User: The target is a Nudix hydrolase domain-containing protein from Candidatus Gottesmanbacteria.

Target sequence: MDKNFKYCPRCRTRIIQINRGKELSCEKCGFYYYRNAAPTVAAILVNSKREILLVKRKFPPYKNYWDLPGGFVDDNENLEKALVREVREELNIILDSYGYIGSATDSYPYKGIIYKTIVAVYTSTIEDKITLGDDVVDYCFFPKNNFPNPQFAFPGLAKVVEKYINQNISP

Starting binder: GKMQEMREILQDFQDKMNFYSRQLSHLNQELAKAIKSGDLEAAKDSLENIKQSLLTMENTSEDFIDQIEEVLAQ

Predicted structure:
Amino acid sequence: MDKNFKYCPRCRTRIIQINRGKELSCEKCGFYYYRNAAPTVAAILVNSKREILLVKRKFPPYKNYWDLPGGFVDDNENLEKALVREVREELNIILDSYGYIGSATDSYPYKGIIYKTIVAVYTSTIEDKITLGDDVVDYCFFPKNNFPNPQFAFPGLAKVVEKYINQNISP
Amino acid sequence: GKMQEMREILQDFQDKMNFYSRQLSHLNQELAKAIKSGDLEAAKDSLENIKQSLLTMENTSEDFIDQIEEVLAQ
């Protein structure tokens, strides 16, 4: 049962949690919501040396820790549009080719609340010059044999990267 | 089968808890460095990250218990 969902957001009466909290239902006004993981995308971008690009997080959670370029999917875009938009915003790169390689779930702690995310991960090669956007403080290309695991932000995402490294998946 | 499902649940829990344990160890070292150097902002950043890691570990444990209960109900 999720402690953060006590009242209907539409009419403020007590919300009913069904199916072990997966569904929220209001018997008064008919509000219904299926709780799923928030969709996100991430990119494993590889240079000519086959090194993986990581970005350093500017804001909580895990400020100053390593992450993949990416972010949340907006209401009116699909996974691929979100991927292209986030890479452009964070790195000033126009990504015109990519391949899906897998997904993972993570817990996203924000202001004392845990949100559930699902990340769709794509890979591509880049030769572009990187210019960082406002939401990223730094970047680095890491050799596959020197991935910064204890300084990486999210374990589910890290597991997808590990799978990529171990299976020699090429962009 | 039930046994394969249980193995996957246990493996996922172990992987996540191991990850957070290593993350916390590194964060504790970062906090110690910030305290030694008197860098208040770095110390606050480390403390916030430690809090976030601990909350995530708690949530991971809760998820594991819920998954166990679902398997036992089958």

Reply: Every structure and outcome here reflects how a prediction model sees the interface, not a laboratory measurement.

User: The first step makes F19E and E69R in the binder. What happens?

Reply: Predicted affinity falls sharply, so the starting design remains the parent. F19, on binder helix 1, nestles against target F152, A153, F154, P155 and A158, while E69, on helix 2, pairs with target R20. The variant cannot be placed reliably, but charge in a hydrophobic patch and repulsion between arginines are both plausible problems.

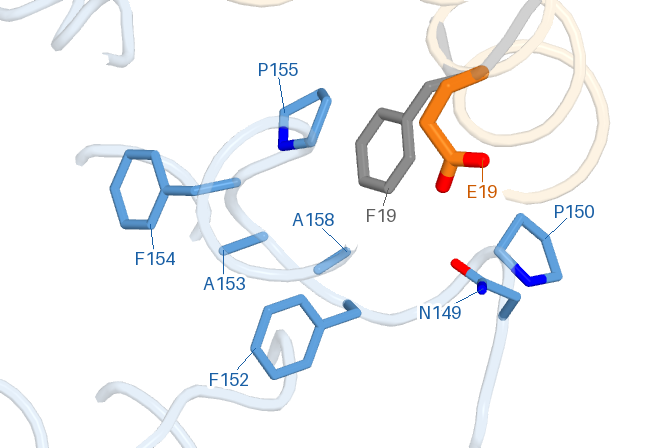
F19E beside target F152, F154 and P155, with the old side chain gray, the new one orange and target residues blue. In every panel, a dashed line is a polar contact in that particular model; the description keeps to bonds found in a majority of the models.

User: What about Q23L with L55E?

Reply: This is a poorer predicted binder and is dropped. On helix 1, Q23 hydrogen-bonds to the backbone of target F152 and A153; leucine touches target Y62 and Y65 but cannot supply those bonds. Position 55, on helix 2, only grazes target G112 and I114 either way.

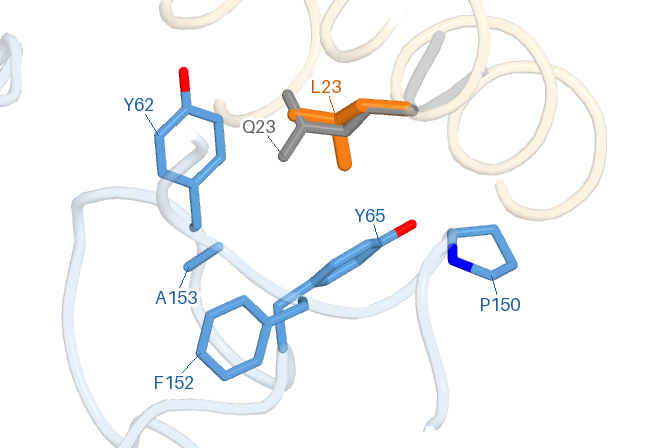
Q23L with target Y62, Y65, F152 and A153.

User: How do D15F and N49K fare?

Reply: Predicted affinity is essentially unchanged, and the parent stays. On helix 1, D15F trades a salt bridge with target K159 for packing against K159 and P155. On helix 2, N49K loses hydrogen bonds to the target backbone at Y62 and K63. New links, from binder D12 to target K159 and binder K16 to target T105, may compensate.

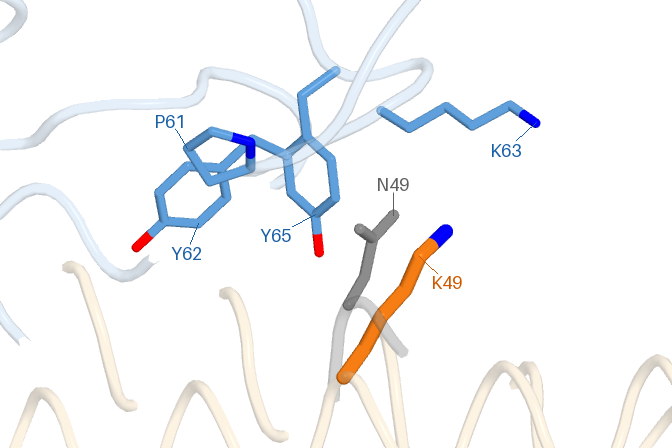
N49K near target Y62, K63 and Y65.

User: What follows from Q23I with D45E?

Reply: A much weaker binder is expected, and neither edit is kept. Isoleucine cannot make glutamine's hydrogen bonds, and D45E lengthens a helix 2 side chain that paired with target K63. With no dependable model of this complex, the cause is uncertain.

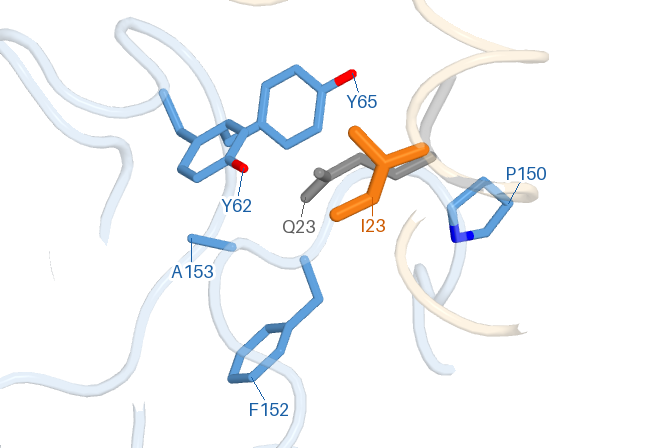
Q23I with target Y62, Y65, F152 and A153.

User: And K16R alone?

Reply: Predicted affinity rises, making this the parent. The helix 1 lysine rests against target P155, whereas arginine hydrogen-bonds to the backbone and side chain of target T105 and forms a salt bridge with D106. The charge is the same, so the gain probably comes from arginine's broad guanidinium group reaching several partners at once.

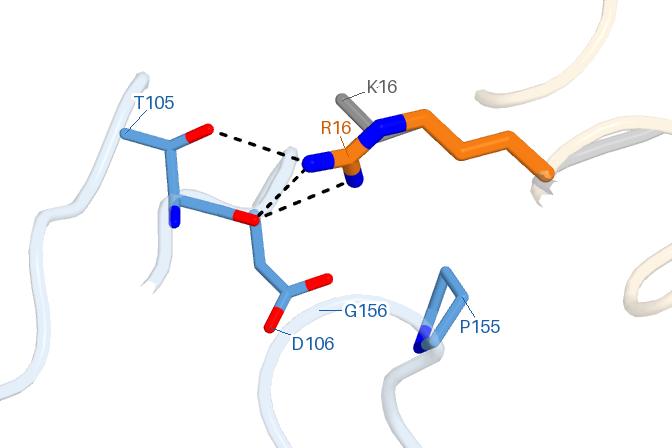
K16R beside target T105, D106 and P155.

User: The next step pairs E30P with E70D. How does it go?

Reply: Predicted affinity falls, so the parent stands. E30P removes a hydrogen bond to target Q151, and proline may also distort helix 1. On helix 2, the shorter D70 keeps the salt bridge with target R20 but no longer lies against it. This step cannot separate their effects.

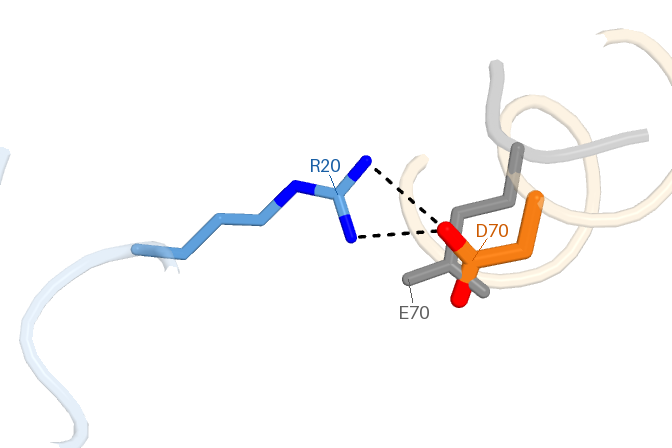
E70D next to target R20.

User: What do Q23V and N59S do?

Reply: They give a poorer predicted binder and are discarded. Valine touches target Y65 but gives up the backbone bonds to F152 and A153. On helix 2, serine preserves N59's hydrogen bond to target K116 while losing the one to S107. Either loss could matter.

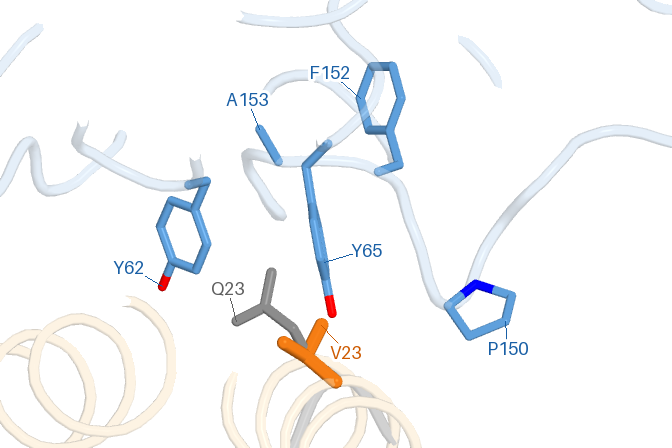
Q23V among target Y62, Y65, F152 and A153.

User: How about F19I with Q52F?

Reply: Predicted affinity drops steeply, and the parent is retained. Of the target patch that F19 covers, isoleucine reaches only P155. On helix 2, F52 adds contact with target P60 but sacrifices a hydrogen bond to the Y62 backbone. The extra packing apparently cannot offset these losses.

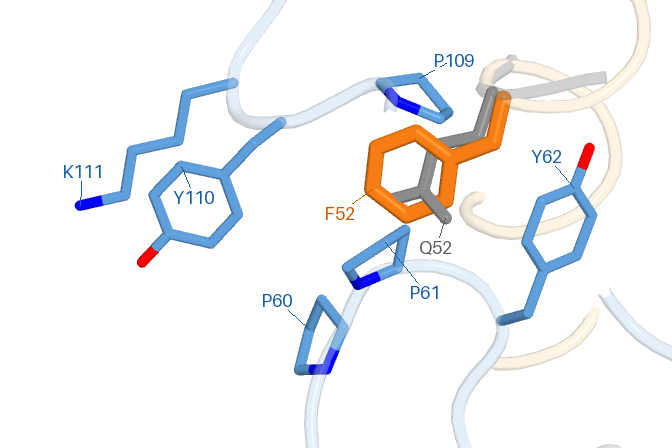
Q52F with target P60, P61, Y62 and P109.

User: And S53A with E70D?

Reply: Predicted affinity holds about level, so neither is adopted. Position 53, on helix 2, just brushes target Y62 with either side chain. D70 still pairs with target R20, now joined by binder D66 and E69, while some packing on target Y62 and Y65 disappears.

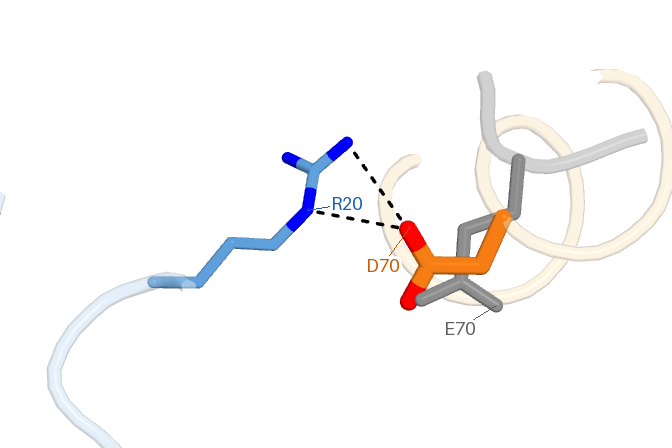
E70D and target R20.

User: What happens with R16F?

Reply: It is a far poorer predicted binder, so arginine stays. Phenylalanine lies against target P155 and G156, abandoning the bonds to T105 and D106. As a lone edit, it suggests that hydrophobic contact cannot replace that polar network.

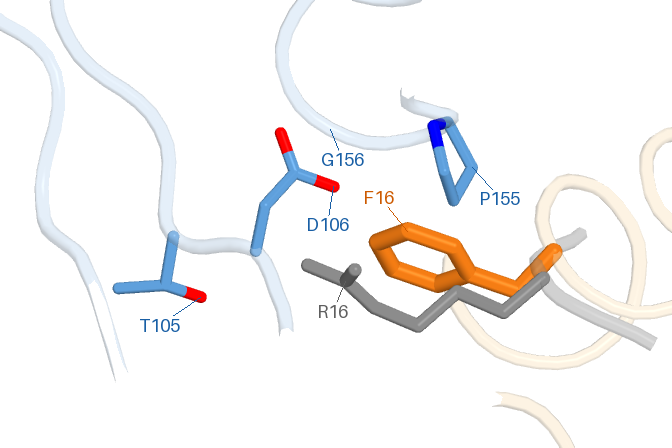
R16F near target T105, D106, P155 and G156.

User: What about F19L with R22M?

Reply: The pair is expected to make a weaker binder and is set aside. Leucine meets target N149 and P155 but misses the rest of F19's patch. Nearby on helix 1, methionine settles against target N149 and P150, where arginine only skims P150. That seems too little to replace the aromatic ring.

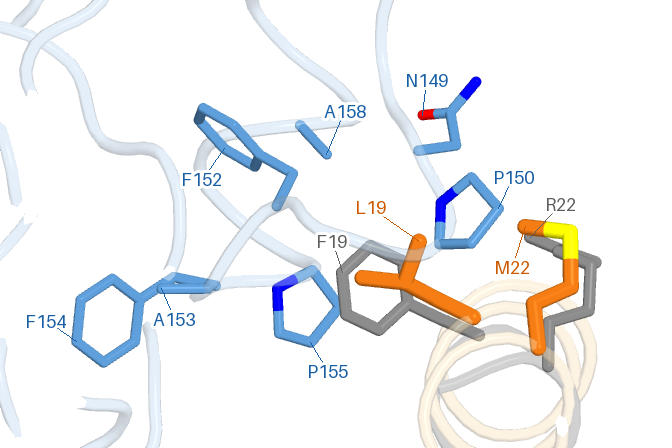
F19L and R22M with target N149, P150, F152 and P155.

User: How does Q52E with E70D turn out?

Reply: This is a better predicted binder, and both edits join R16 in the parent. E52 keeps glutamine's packing on target P61, Y62 and P109 and its bond to the Y62 backbone. Binder D66, E69 and D70 all pair with target R20. That cluster also appears with S53A and E70D without a gain, so Q52E may contribute, though its contacts do not show how.

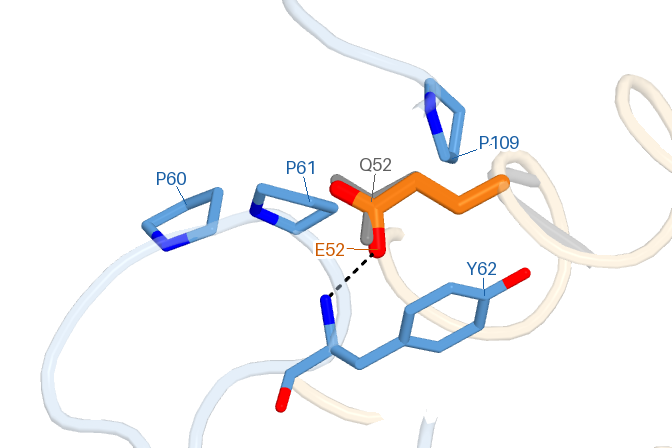
Q52E beside target P61, Y62 and P109.

User: What does Q23L do alongside L55N?

Reply: Predicted affinity declines, leaving the parent in place. Leucine again touches both target tyrosines without bonding to the backbone of F152 and A153, and N55 loosens the contact with target G112. Every Q23 replacement points to the value of those bonds, although each comes with a second edit.

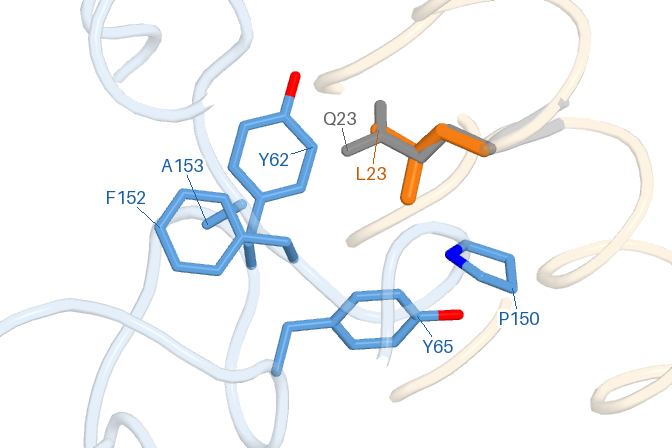
Q23L near target Y62, Y65, F152 and A153.

User: And R16N?

Reply: A weaker binder is expected, so R16 remains. Asparagine is polar, but it merely grazes target P155 and makes no bonds to T105 or D106. It probably lacks both the reach and the charge.

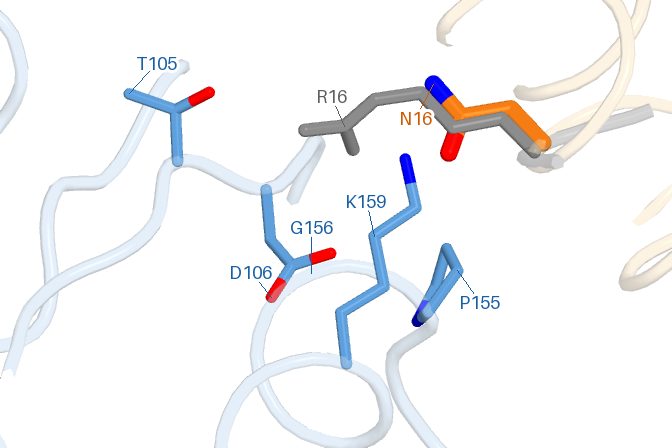
R16N with target T105, D106 and P155.

User: What comes of F19D with L55I?

Reply: Predicted affinity falls a long way, and both are dropped. D19 keeps only target P155 from the hydrophobic patch and pairs with K159, which loses its bridge to binder D15. The bridge from binder R16 to target D106 also goes, while L55I shifts packing from target G112 to I114. Losing the ring is the likelier cause, given the other F19 variants.

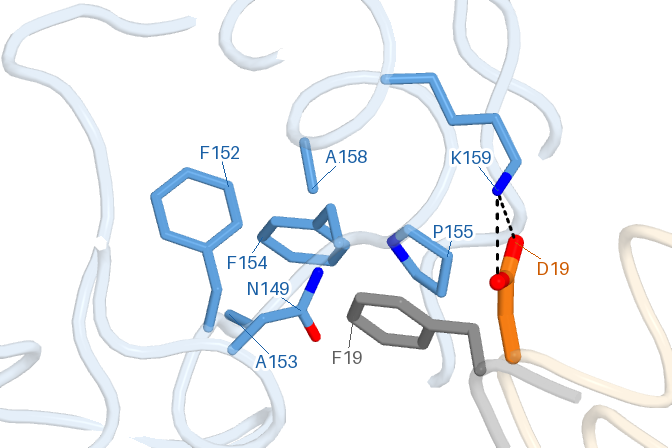
F19D beside target F152, F154, P155 and K159.

User: How do H26Q and T56A fare?

Reply: They are expected to give a stronger binder, which becomes the parent. On helix 1, Q26 still lies against target P150 and Q151 but lacks histidine's hydrogen bond to Q151. On helix 2, A56 gives up a bond to target Y62 and packing on S107 and P109. Meanwhile, binder E30 gains hydrogen bonds to target Y65 and Q151. That may help, but the contacts do not fully explain the result.

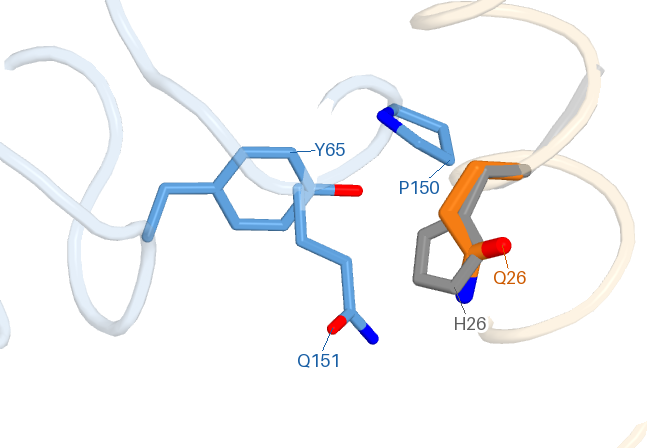
H26Q with target Y65, P150 and Q151.

User: What about F13Y with N59D?

Reply: Predicted affinity barely moves, and the parent is kept. Position 13, on helix 1, has no lasting contact with the target either way. D59 retains the hydrogen bond to target S107 and swaps the one to K116 for a salt bridge, apparently an even trade.

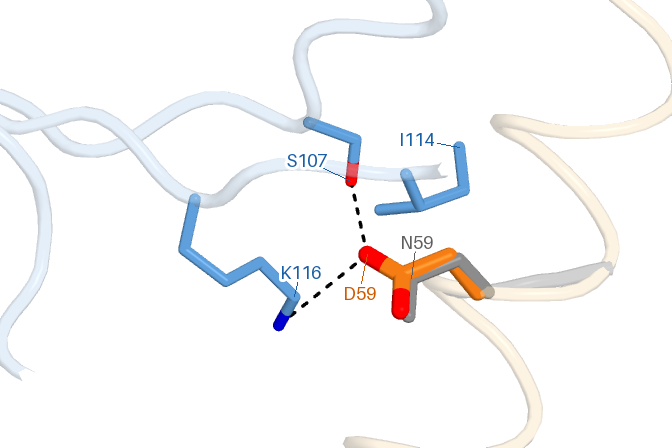
N59D near target S107, I114 and K116.

User: Which design is best overall?

Reply: The one carrying K16R, H26Q, Q52E, T56A and E70D. It is a far better predicted binder than the start, with a confidently modelled interface.

Final binder: GKMQEMREILQDFQDRMNFYSRQLSQLNQELAKAIKSGDLEAAKDSLENIKESLLAMENTSEDFIDQIEDVLAQ

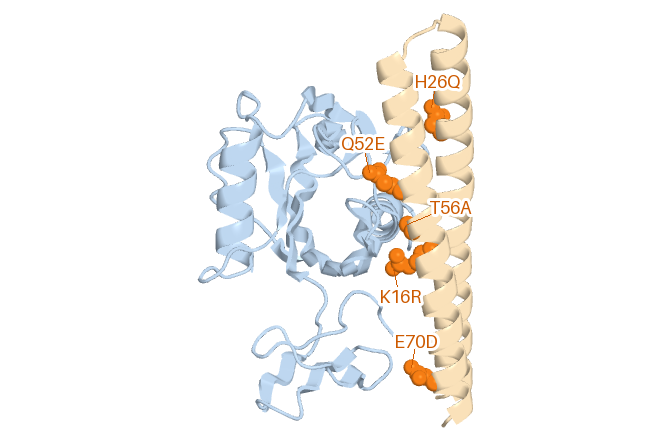
The final complex, with the target pale blue, the binder pale orange and side chains that differ from the start as orange spheres.

User: What does this target want from a binder?

Reply: On helix 1, the predictions favor arginine at 16 to reach target T105 and D106, the one preference isolated by single edits. They also favor phenylalanine at 19 for the hydrophobic patch around target F154, and glutamine at 23 to bond with the target backbone. Glutamine at 26 is favored in combination with alanine at 56.

On helix 2, they favor a side chain at 52 that both packs and bonds to target Y62, asparagine or aspartate at 59 for target S107 and K116, and acidic residues facing target K63, K116 and R20.

The predictions argue against phenylalanine or asparagine at 16. With less certainty, because those edits come in pairs, they also discourage aliphatic or acidic residues at 19, aliphatic ones at 23 and proline at 30.